Side-chain edits in a minibinder against a Pseudoalteromonas STAS domain

The surface this binder covers is mostly helical, with aromatic and aliphatic side chains lying among polar ones and a few loop residues alongside. It belongs to a STAS domain-containing protein from Pseudoalteromonas.

Target sequence: MSECFKFPSELTIYEVQETFNEVKSYISDKEEVSFDFSETTEVDSAGLQLIIWVVYHSQKVGLNIETISTNELIEARFKKLGVGISTPKIE

Starting binder, 91 residues: NNESRRRIRIRAVKRGGTATVTAIDENGNTLTRTFPLDDGLLSDDSIEEIMSSVSRFFNGSLSAMFNLIKALFDGKVITSRKSIELMDRIA

Computed backbone of the complex, before any changes:
């Protein structure tokens, strides 16, 4: 299984700068990536925007996103924004 | 674990056809800017101005830029798409 980036349990304005730098580093040397949000239990609007940016950026630079693991909180927030989050397929 | 709590306070308040952005640093210094809105949203020129102003006010702090983007989104003066765009620019 490819290396997977695990997001912290709290992803708020207090965590987004560090998480942003860490996920950029994780992506930097890969053609295939996987993201694990399953343990994220607290998210504010900054954290949510970071999650969306991560998926958007990965697609923009041509990375293959193999898996995205979510939970009920993250799926509910994506649903409100109109973003599909079932394990996405990059075509 | 302590990401030291950063006391960056940025708010955007929409009133009628304008938005007022207020930033307060850890010493209590304040920056206040008011912008016209077009259909309830900041123009690109206004966004450039507030991004530049806040960046200077916080000496180029990346944390301040994330706080600004969050405040603009929470204040409903930018869209989710614009918020992602701005994150891409500070990447």
């Amino acid at each position: 299984m490819s290396e997977c980036f695990k997001f912290p349990s709290e992803l708020t304005i207090y965590e987004v700068q560090e998480t942003f730098n860490e996920v950029k580093s994780y992506i930097s040397d890969k053609e295939e990536v996987s993201f694990d949000f399953s343990e994220t239990t607290e998210v504010d609007s900054a954290g949510l925007q970071l999650i969306i940016w991560v998926v958007y950026h990965s697609q923009k630079v041509g990375l293959n996103i193999e898996t995205i693991s979510t939970n009920e909180l993250i799926e509910a927030r994506f649903k409100k924004l109109g973003v599909g989050i079932s394990t996405p397929k990059i075509e | 674990n302590n990401e030291s709590r950063r006391r960056i306070r940025i708010r955007a308040v929409k009133r009628g056809g304008t938005a007022t952005v207020t930033a307060i640093d850890e010493n209590g210094n304040t920056l206040t800017r008011t912008f016209p809105l077009d259909d309830g949203l900041l123009s690109d020129d206004s966004i450039e101005e507030i991004m530049s102003s806040v960046s200077r006010f916080f000496n180029g702090s990346l944390s301040a830029m994330f706080n600004l983007i969050k405040a603009l989104f929470d204040g409903k003066v930018i869209t989710s798409r614009k918020s992602i765009e701005l994150m891409d620019r500070i990447a």

All structures and binding effects here are computed predictions, not laboratory measurements. Each mutant makes one edit to the template, meaning the best binder so far, beginning with the starting sequence.

How does binding shift, if at all, with E3Y, which replaces a loop glutamate that grazes target Y14? It is predicted to stay about level. The tyrosine finds no lasting partner on the target, so its ring probably has little to contribute.

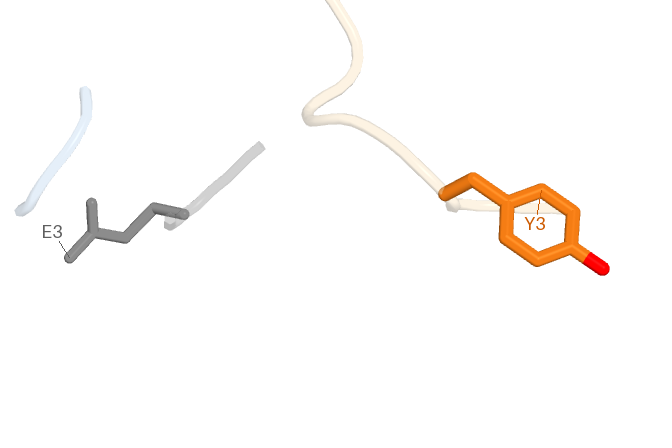
E3Y, with the old binder laid onto the new pose, the old side chain gray and the new one orange; target residues, blue in close-ups, are too distant to be drawn. Throughout, dashed lines are the polar contacts of just the one model drawn; a bond that most other predictions lack is treated as absent in the text.

Will F66Y, at a helix 2 phenylalanine resting against target V16, Q17 and F20, let the binder engage more strongly? No, far less strongly in the prediction. The mutant cannot be placed reliably on the target. Tyrosine adds only a hydroxyl, which suggests that this largely nonpolar spot lacks either room or a hydrogen-bond partner for it.

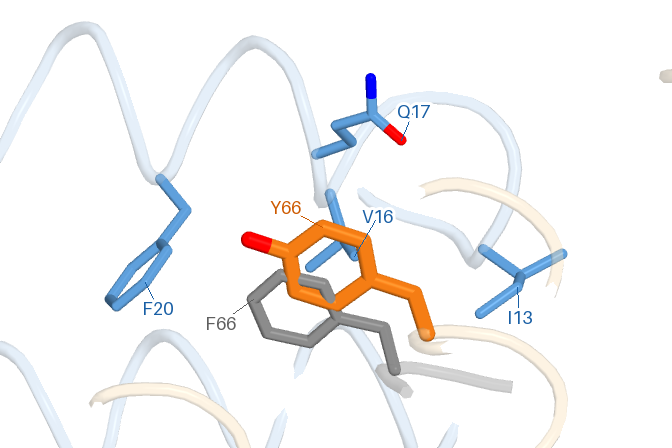
F66Y with target I13, V16, Q17 and F20.

Does the binder hold on as well with E3M, at the glutamate that brushes target Y14? Yes, it is expected to hold about as well. Methionine, like tyrosine, makes no persistent contact, so this position seems peripheral. The template is unchanged.

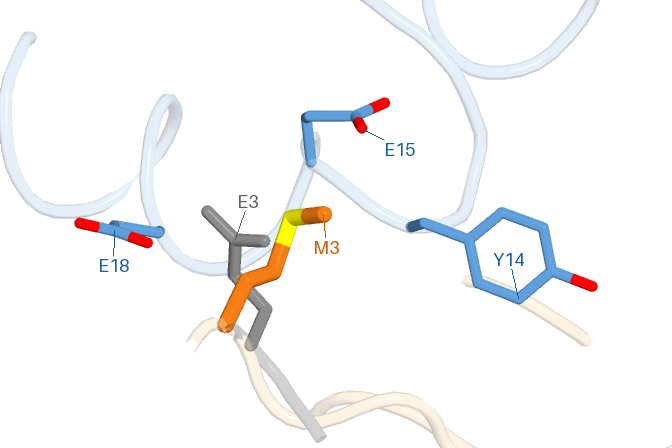
E3M with target Y14, E15 and E18.

Suppose K70S replaces the helix 2 lysine that lies against target I13, D44 and A46. Is that an upgrade? No, it is a large predicted downgrade, with no dependable binding arrangement. Serine is probably too short to cover I13 and A46, and it offers no positive charge to complement the target's D44.

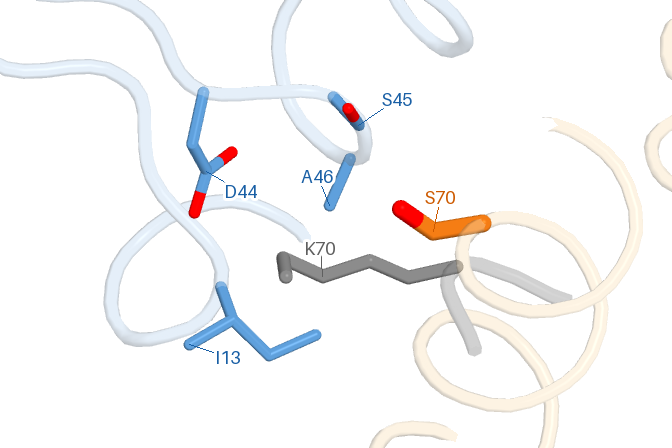
K70S with target I13, D44, S45 and A46.

Which way, if any, does binding move with A91R, at the terminal alanine that touches target F20? It moves upward in the model, and this mutant becomes the template. The arginine only skims target N21 and K24, but binder I90 now meets target F20, and binder F73 meets target Q49. The benefit may come from this adjusted packing more than from the arginine's own contacts.

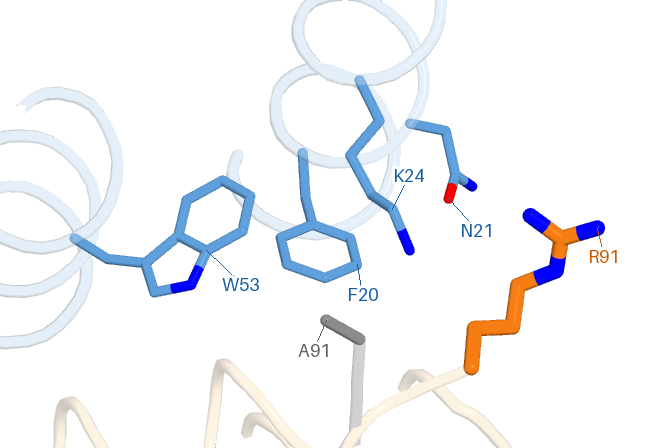
A91R with target F20, N21, K24 and W53.

Will S63F, at a helix 2 serine with a backbone hydrogen bond to target Q17, make the binder engage more strongly? Yes, the prediction is for stronger binding, and the edit is kept. The new ring lies against target I13 and Y14, probably burying nonpolar loop surface that serine is too small to cover.

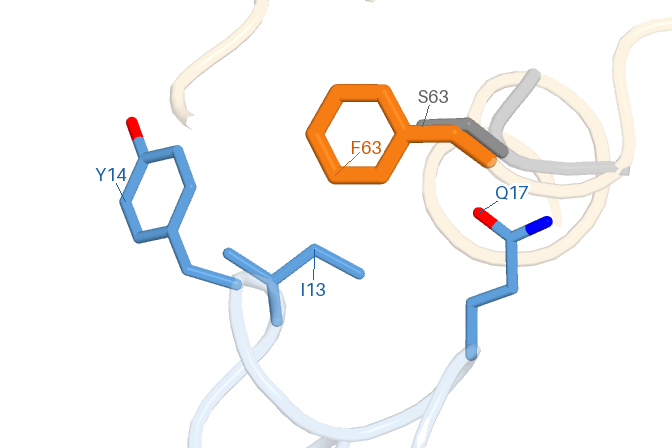
S63F with target I13, Y14 and Q17.

Does the binder keep its hold when K70L replaces the lysine beside target I13, D44 and A46? No, its computed hold is far weaker, and no convincing complex emerges. Nonpolar bulk alone appears insufficient, since leucine is branched, shorter than lysine and uncharged.

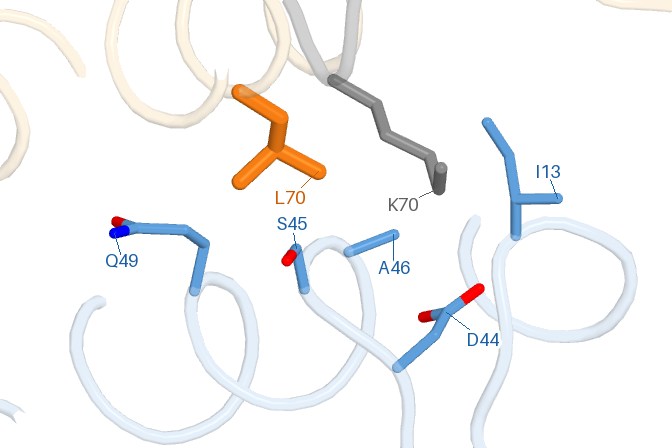
K70L with target I13, D44, S45, A46 and Q49.

Suppose F73K goes in where a helix 2 phenylalanine leans on target S45 and Q49. Would binding improve? No, the model shows a steep downgrade. The binder sits in a different pose, and the lysine has no stable target contact. Although those target residues are polar, they may be better served by a broad ring lying over them than by a flexible, charged chain.

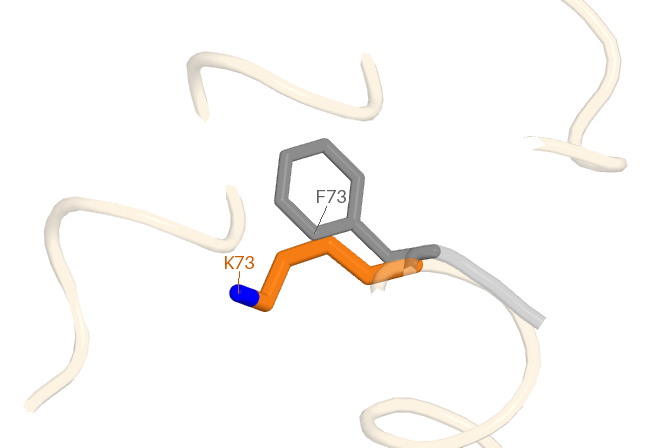
F73K, with the old binder laid onto the new pose and no target residue near enough to draw.

How does binding respond to F73D, at the same ring over target S45 and Q49? Predicted binding shifts sharply downward, and the binder's placement becomes uncertain. Aspartate probably covers too little surface, and its charge would be costly to shield from water.

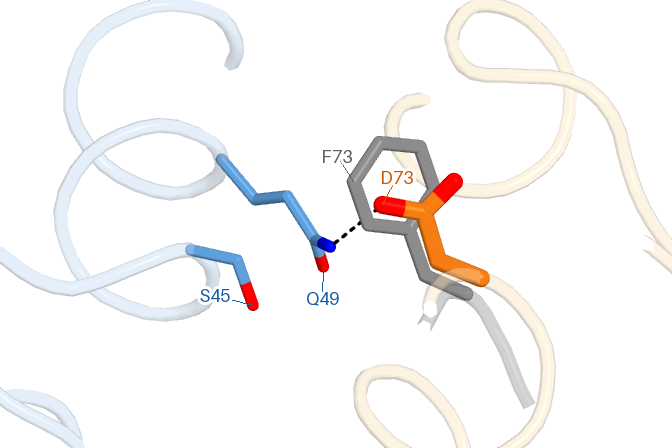
F73D with target S45 and Q49.

Will R6M, at a loop arginine with no regular target partner, strengthen engagement? No, modelled binding is about as strong, and the template keeps its arginine. Methionine makes no lasting contact either, which is probably why losing the charge matters so little.

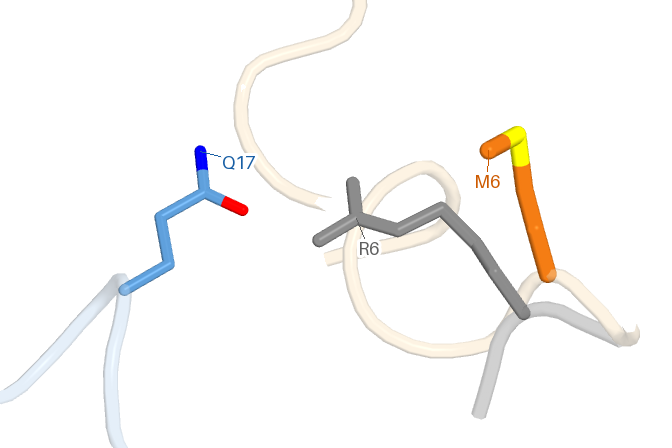
R6M with target Q17.

Does the binder hold as well with D74N, at the helix 2 aspartate that hydrogen-bonds to target S45? No, it is predicted to hold far less well, with no trustworthy pose. Asparagine is nearly the same size but neutral, and a weaker hydrogen-bond acceptor, so the charged carboxylate seems to be what matters.

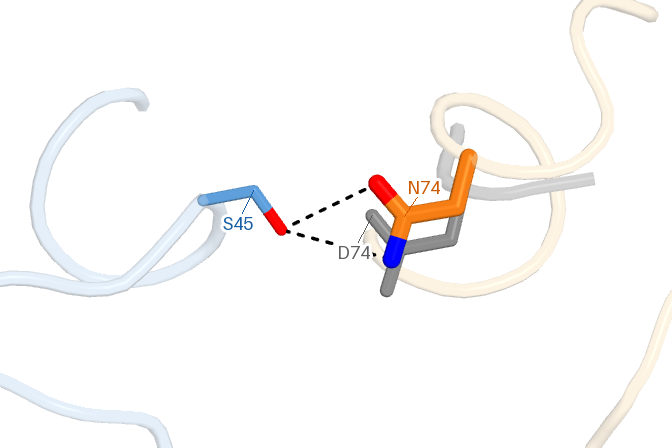
D74N with target S45.

Suppose N67Y replaces the helix 2 asparagine that sits against target I13. Would that be an upgrade? No, it is a large computed downgrade. Tyrosine still touches I13, so the contacts do not explain the loss. Crowding by the larger ring is one possibility.

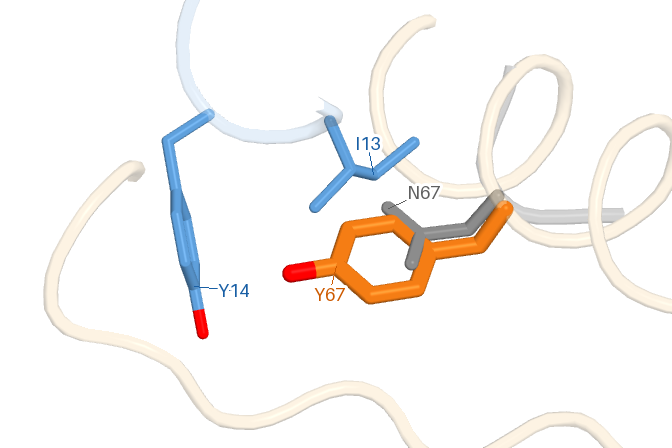
N67Y with target I13 and Y14.

Does binding shift with I90L, at the tail isoleucine that meets target F20? It shifts upward in the prediction, and the edit joins the template. Leucine touches the same ring, while binder D88 gains contact with target Y56. Moving the side chain's branch one carbon outward may let the end of helix 3 settle more comfortably.

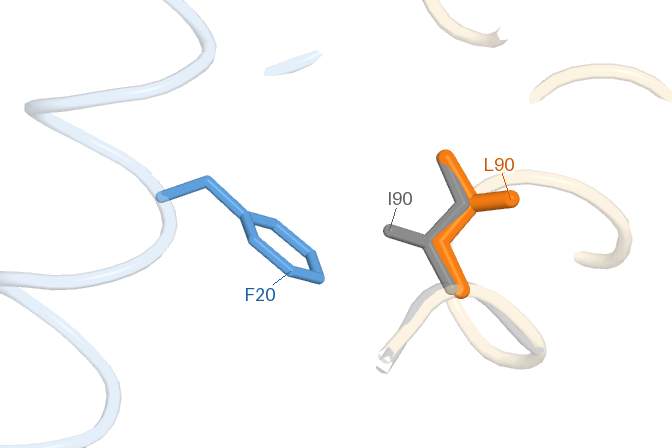
I90L with target F20.

Will F66H, at the ring lying on target V16, Q17 and F20, give stronger engagement? No, the expected binding is far weaker, and the model cannot settle on a pose. Histidine is aromatic but smaller and more polar. Taken with F66Y, this suggests that the site needs a wholly nonpolar ring of about phenylalanine's size.

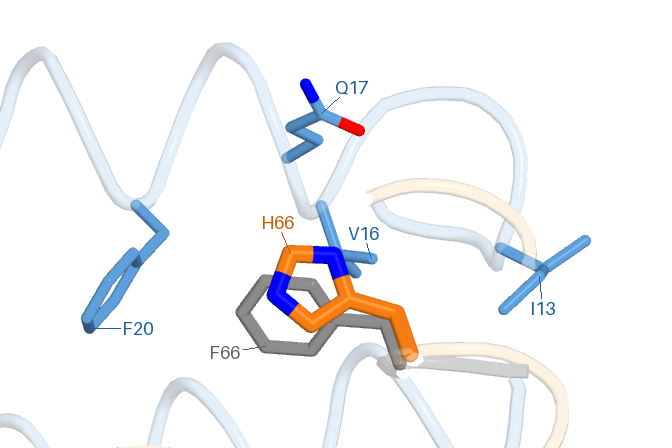
F66H with target I13, V16, Q17 and F20.

Is the binder's hold as good with K70Y, at the lysine spanning target I13, D44 and A46? No, it is far poorer in the model, which yields no reliable complex. Small, aliphatic and aromatic replacements all fare badly, pointing to lysine's combination of slender reach and positive charge.

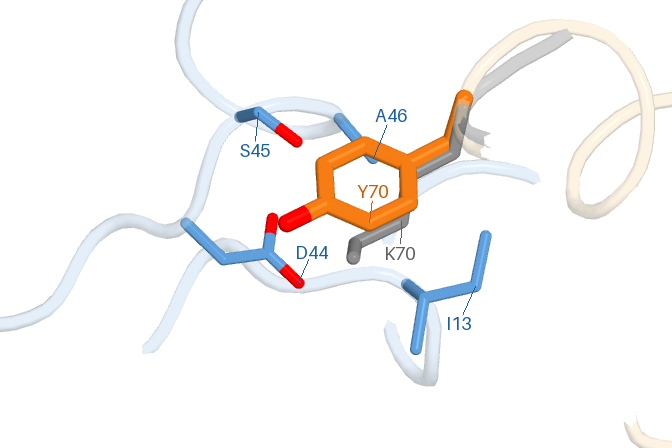
K70Y laid onto the earlier design's pose, with target I13, D44, S45 and A46.

Suppose F73L replaces the phenylalanine against target S45 and Q49. Is that a step up? No, it is a large predicted step down. The binder shifts, leucine makes no sustained contact, and binder D88 loses both its packing against target W53 and a hydrogen bond to target H57. Since a nonpolar replacement suffers along with the charged ones, the ring's size and shape probably help seat the whole binder.

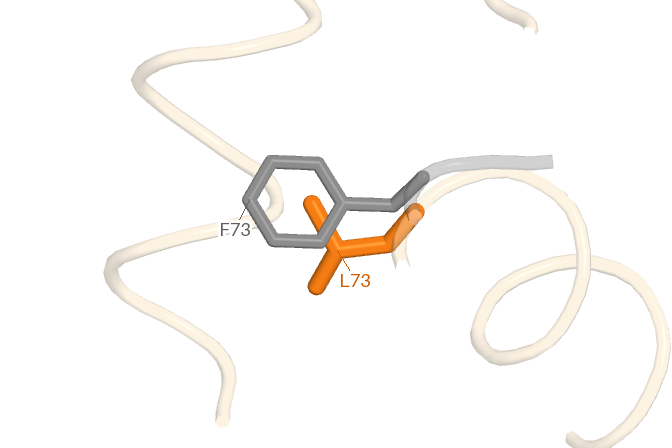
F73L, with the old binder laid onto the new pose and no target residue near enough to draw.

How does binding change, if at all, with I84A, at a helix 3 isoleucine touching target I52, W53 and Y56? Computed binding hardly moves, and the template keeps isoleucine. Alanine still meets W53 and Y56 but no longer reaches I52. Binder S83 and E85 gain packing against target Q49 and Y56 respectively, while binder D88 loses its packing against target W53. These changes may roughly cancel.

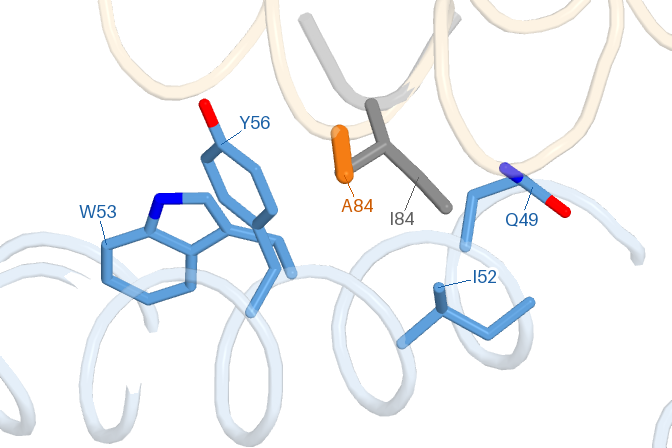
I84A with target Q49, I52, W53 and Y56.

Will S80I, at a helix 3 serine that hydrogen-bonds to target Q49, let the binder engage more strongly? Yes, more strongly by prediction, and the edit is carried forward. Isoleucine gives up that bond and rests against target I52. Elsewhere, binder R6 meets target Y14, binder F63 makes a backbone hydrogen bond to target Q17, and binder S83 gains packing against target Q49 as binder F73 loses it. Burying nonpolar surface plausibly outweighs the lost bond, though these adjustments may also help.

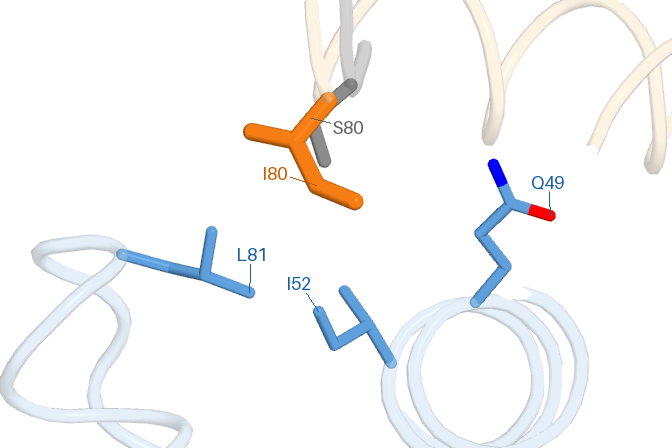
S80I with target Q49, I52 and L81.

Does the binder still hold as well with M87R, at the helix 3 methionine nestled against target Q49, L50 and W53? No, its predicted hold is far weaker, with no credible placement on the target. Arginine probably forces a bulky, charged tip into a mostly nonpolar site suited to methionine's flexible, neutral chain.

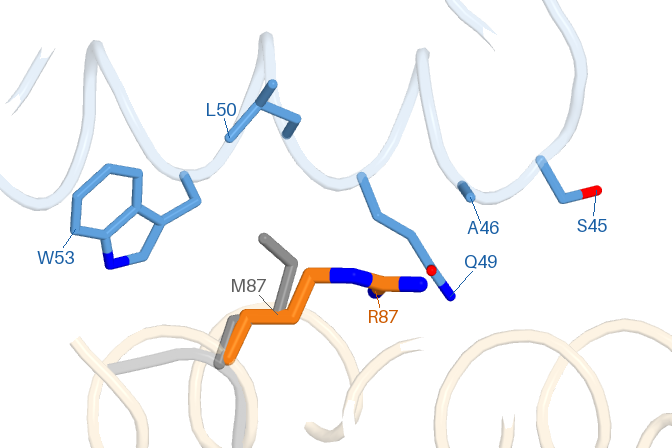
M87R laid onto the earlier design's pose, with target S45, A46, Q49, L50 and W53.

The best design overall combines S63F, S80I, I90L and A91R. It is predicted to bind far better than the starting binder, and its interface is modelled with confidence.

Final sequence: NNESRRRIRIRAVKRGGTATVTAIDENGNTLTRTFPLDDGLLSDDSIEEIMSSVSRFFNGSLFAMFNLIKALFDGKVITIRKSIELMDRLR

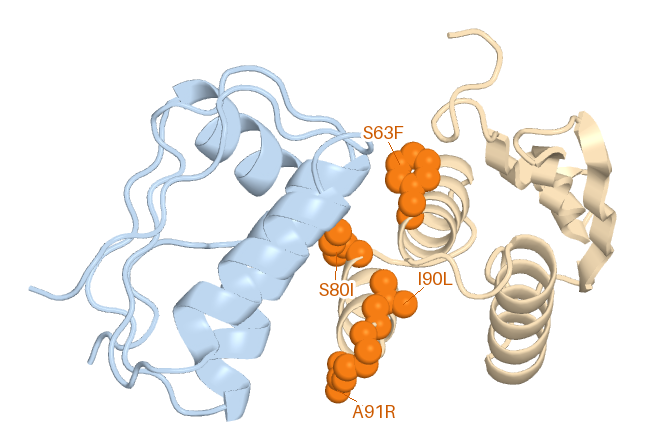
The whole final complex, with the target pale blue, the binder pale orange and the side chains that differ from the start as orange spheres.

What, then, does this target want from a binder? Along binder helix 2, the predictions favor phenylalanine at 66 against target V16, Q17 and F20, lysine at 70 across target I13, D44 and A46, phenylalanine at 73 against target S45 and L81, and aspartate at 74 bonding to target S45. They also favor a ring at binder position 63 to cover target I13 and Y14.

On helix 3, they favor nonpolar side chains, with isoleucine at 80 against target I52 and methionine at 87 against target Q49, L50 and W53. Position 84 tolerates alanine. Binder S83 hydrogen-bonds to target Q49, and binder D88 hydrogen-bonds to target W53 and H57 and forms a salt bridge with target K60, though no edit tests either position. Leucine at 90 and arginine at 91 are preferred in the tail, perhaps indirectly, since neither keeps a steady contact in the final model.

The edits at binder loop positions 3 and 6 make little predicted difference. The changes to avoid, according to the predictions, are a polar ring at 66, tyrosine at 67, arginine at 87, and loss of the lysine at 70, the ring at 73 or the carboxylate at 74.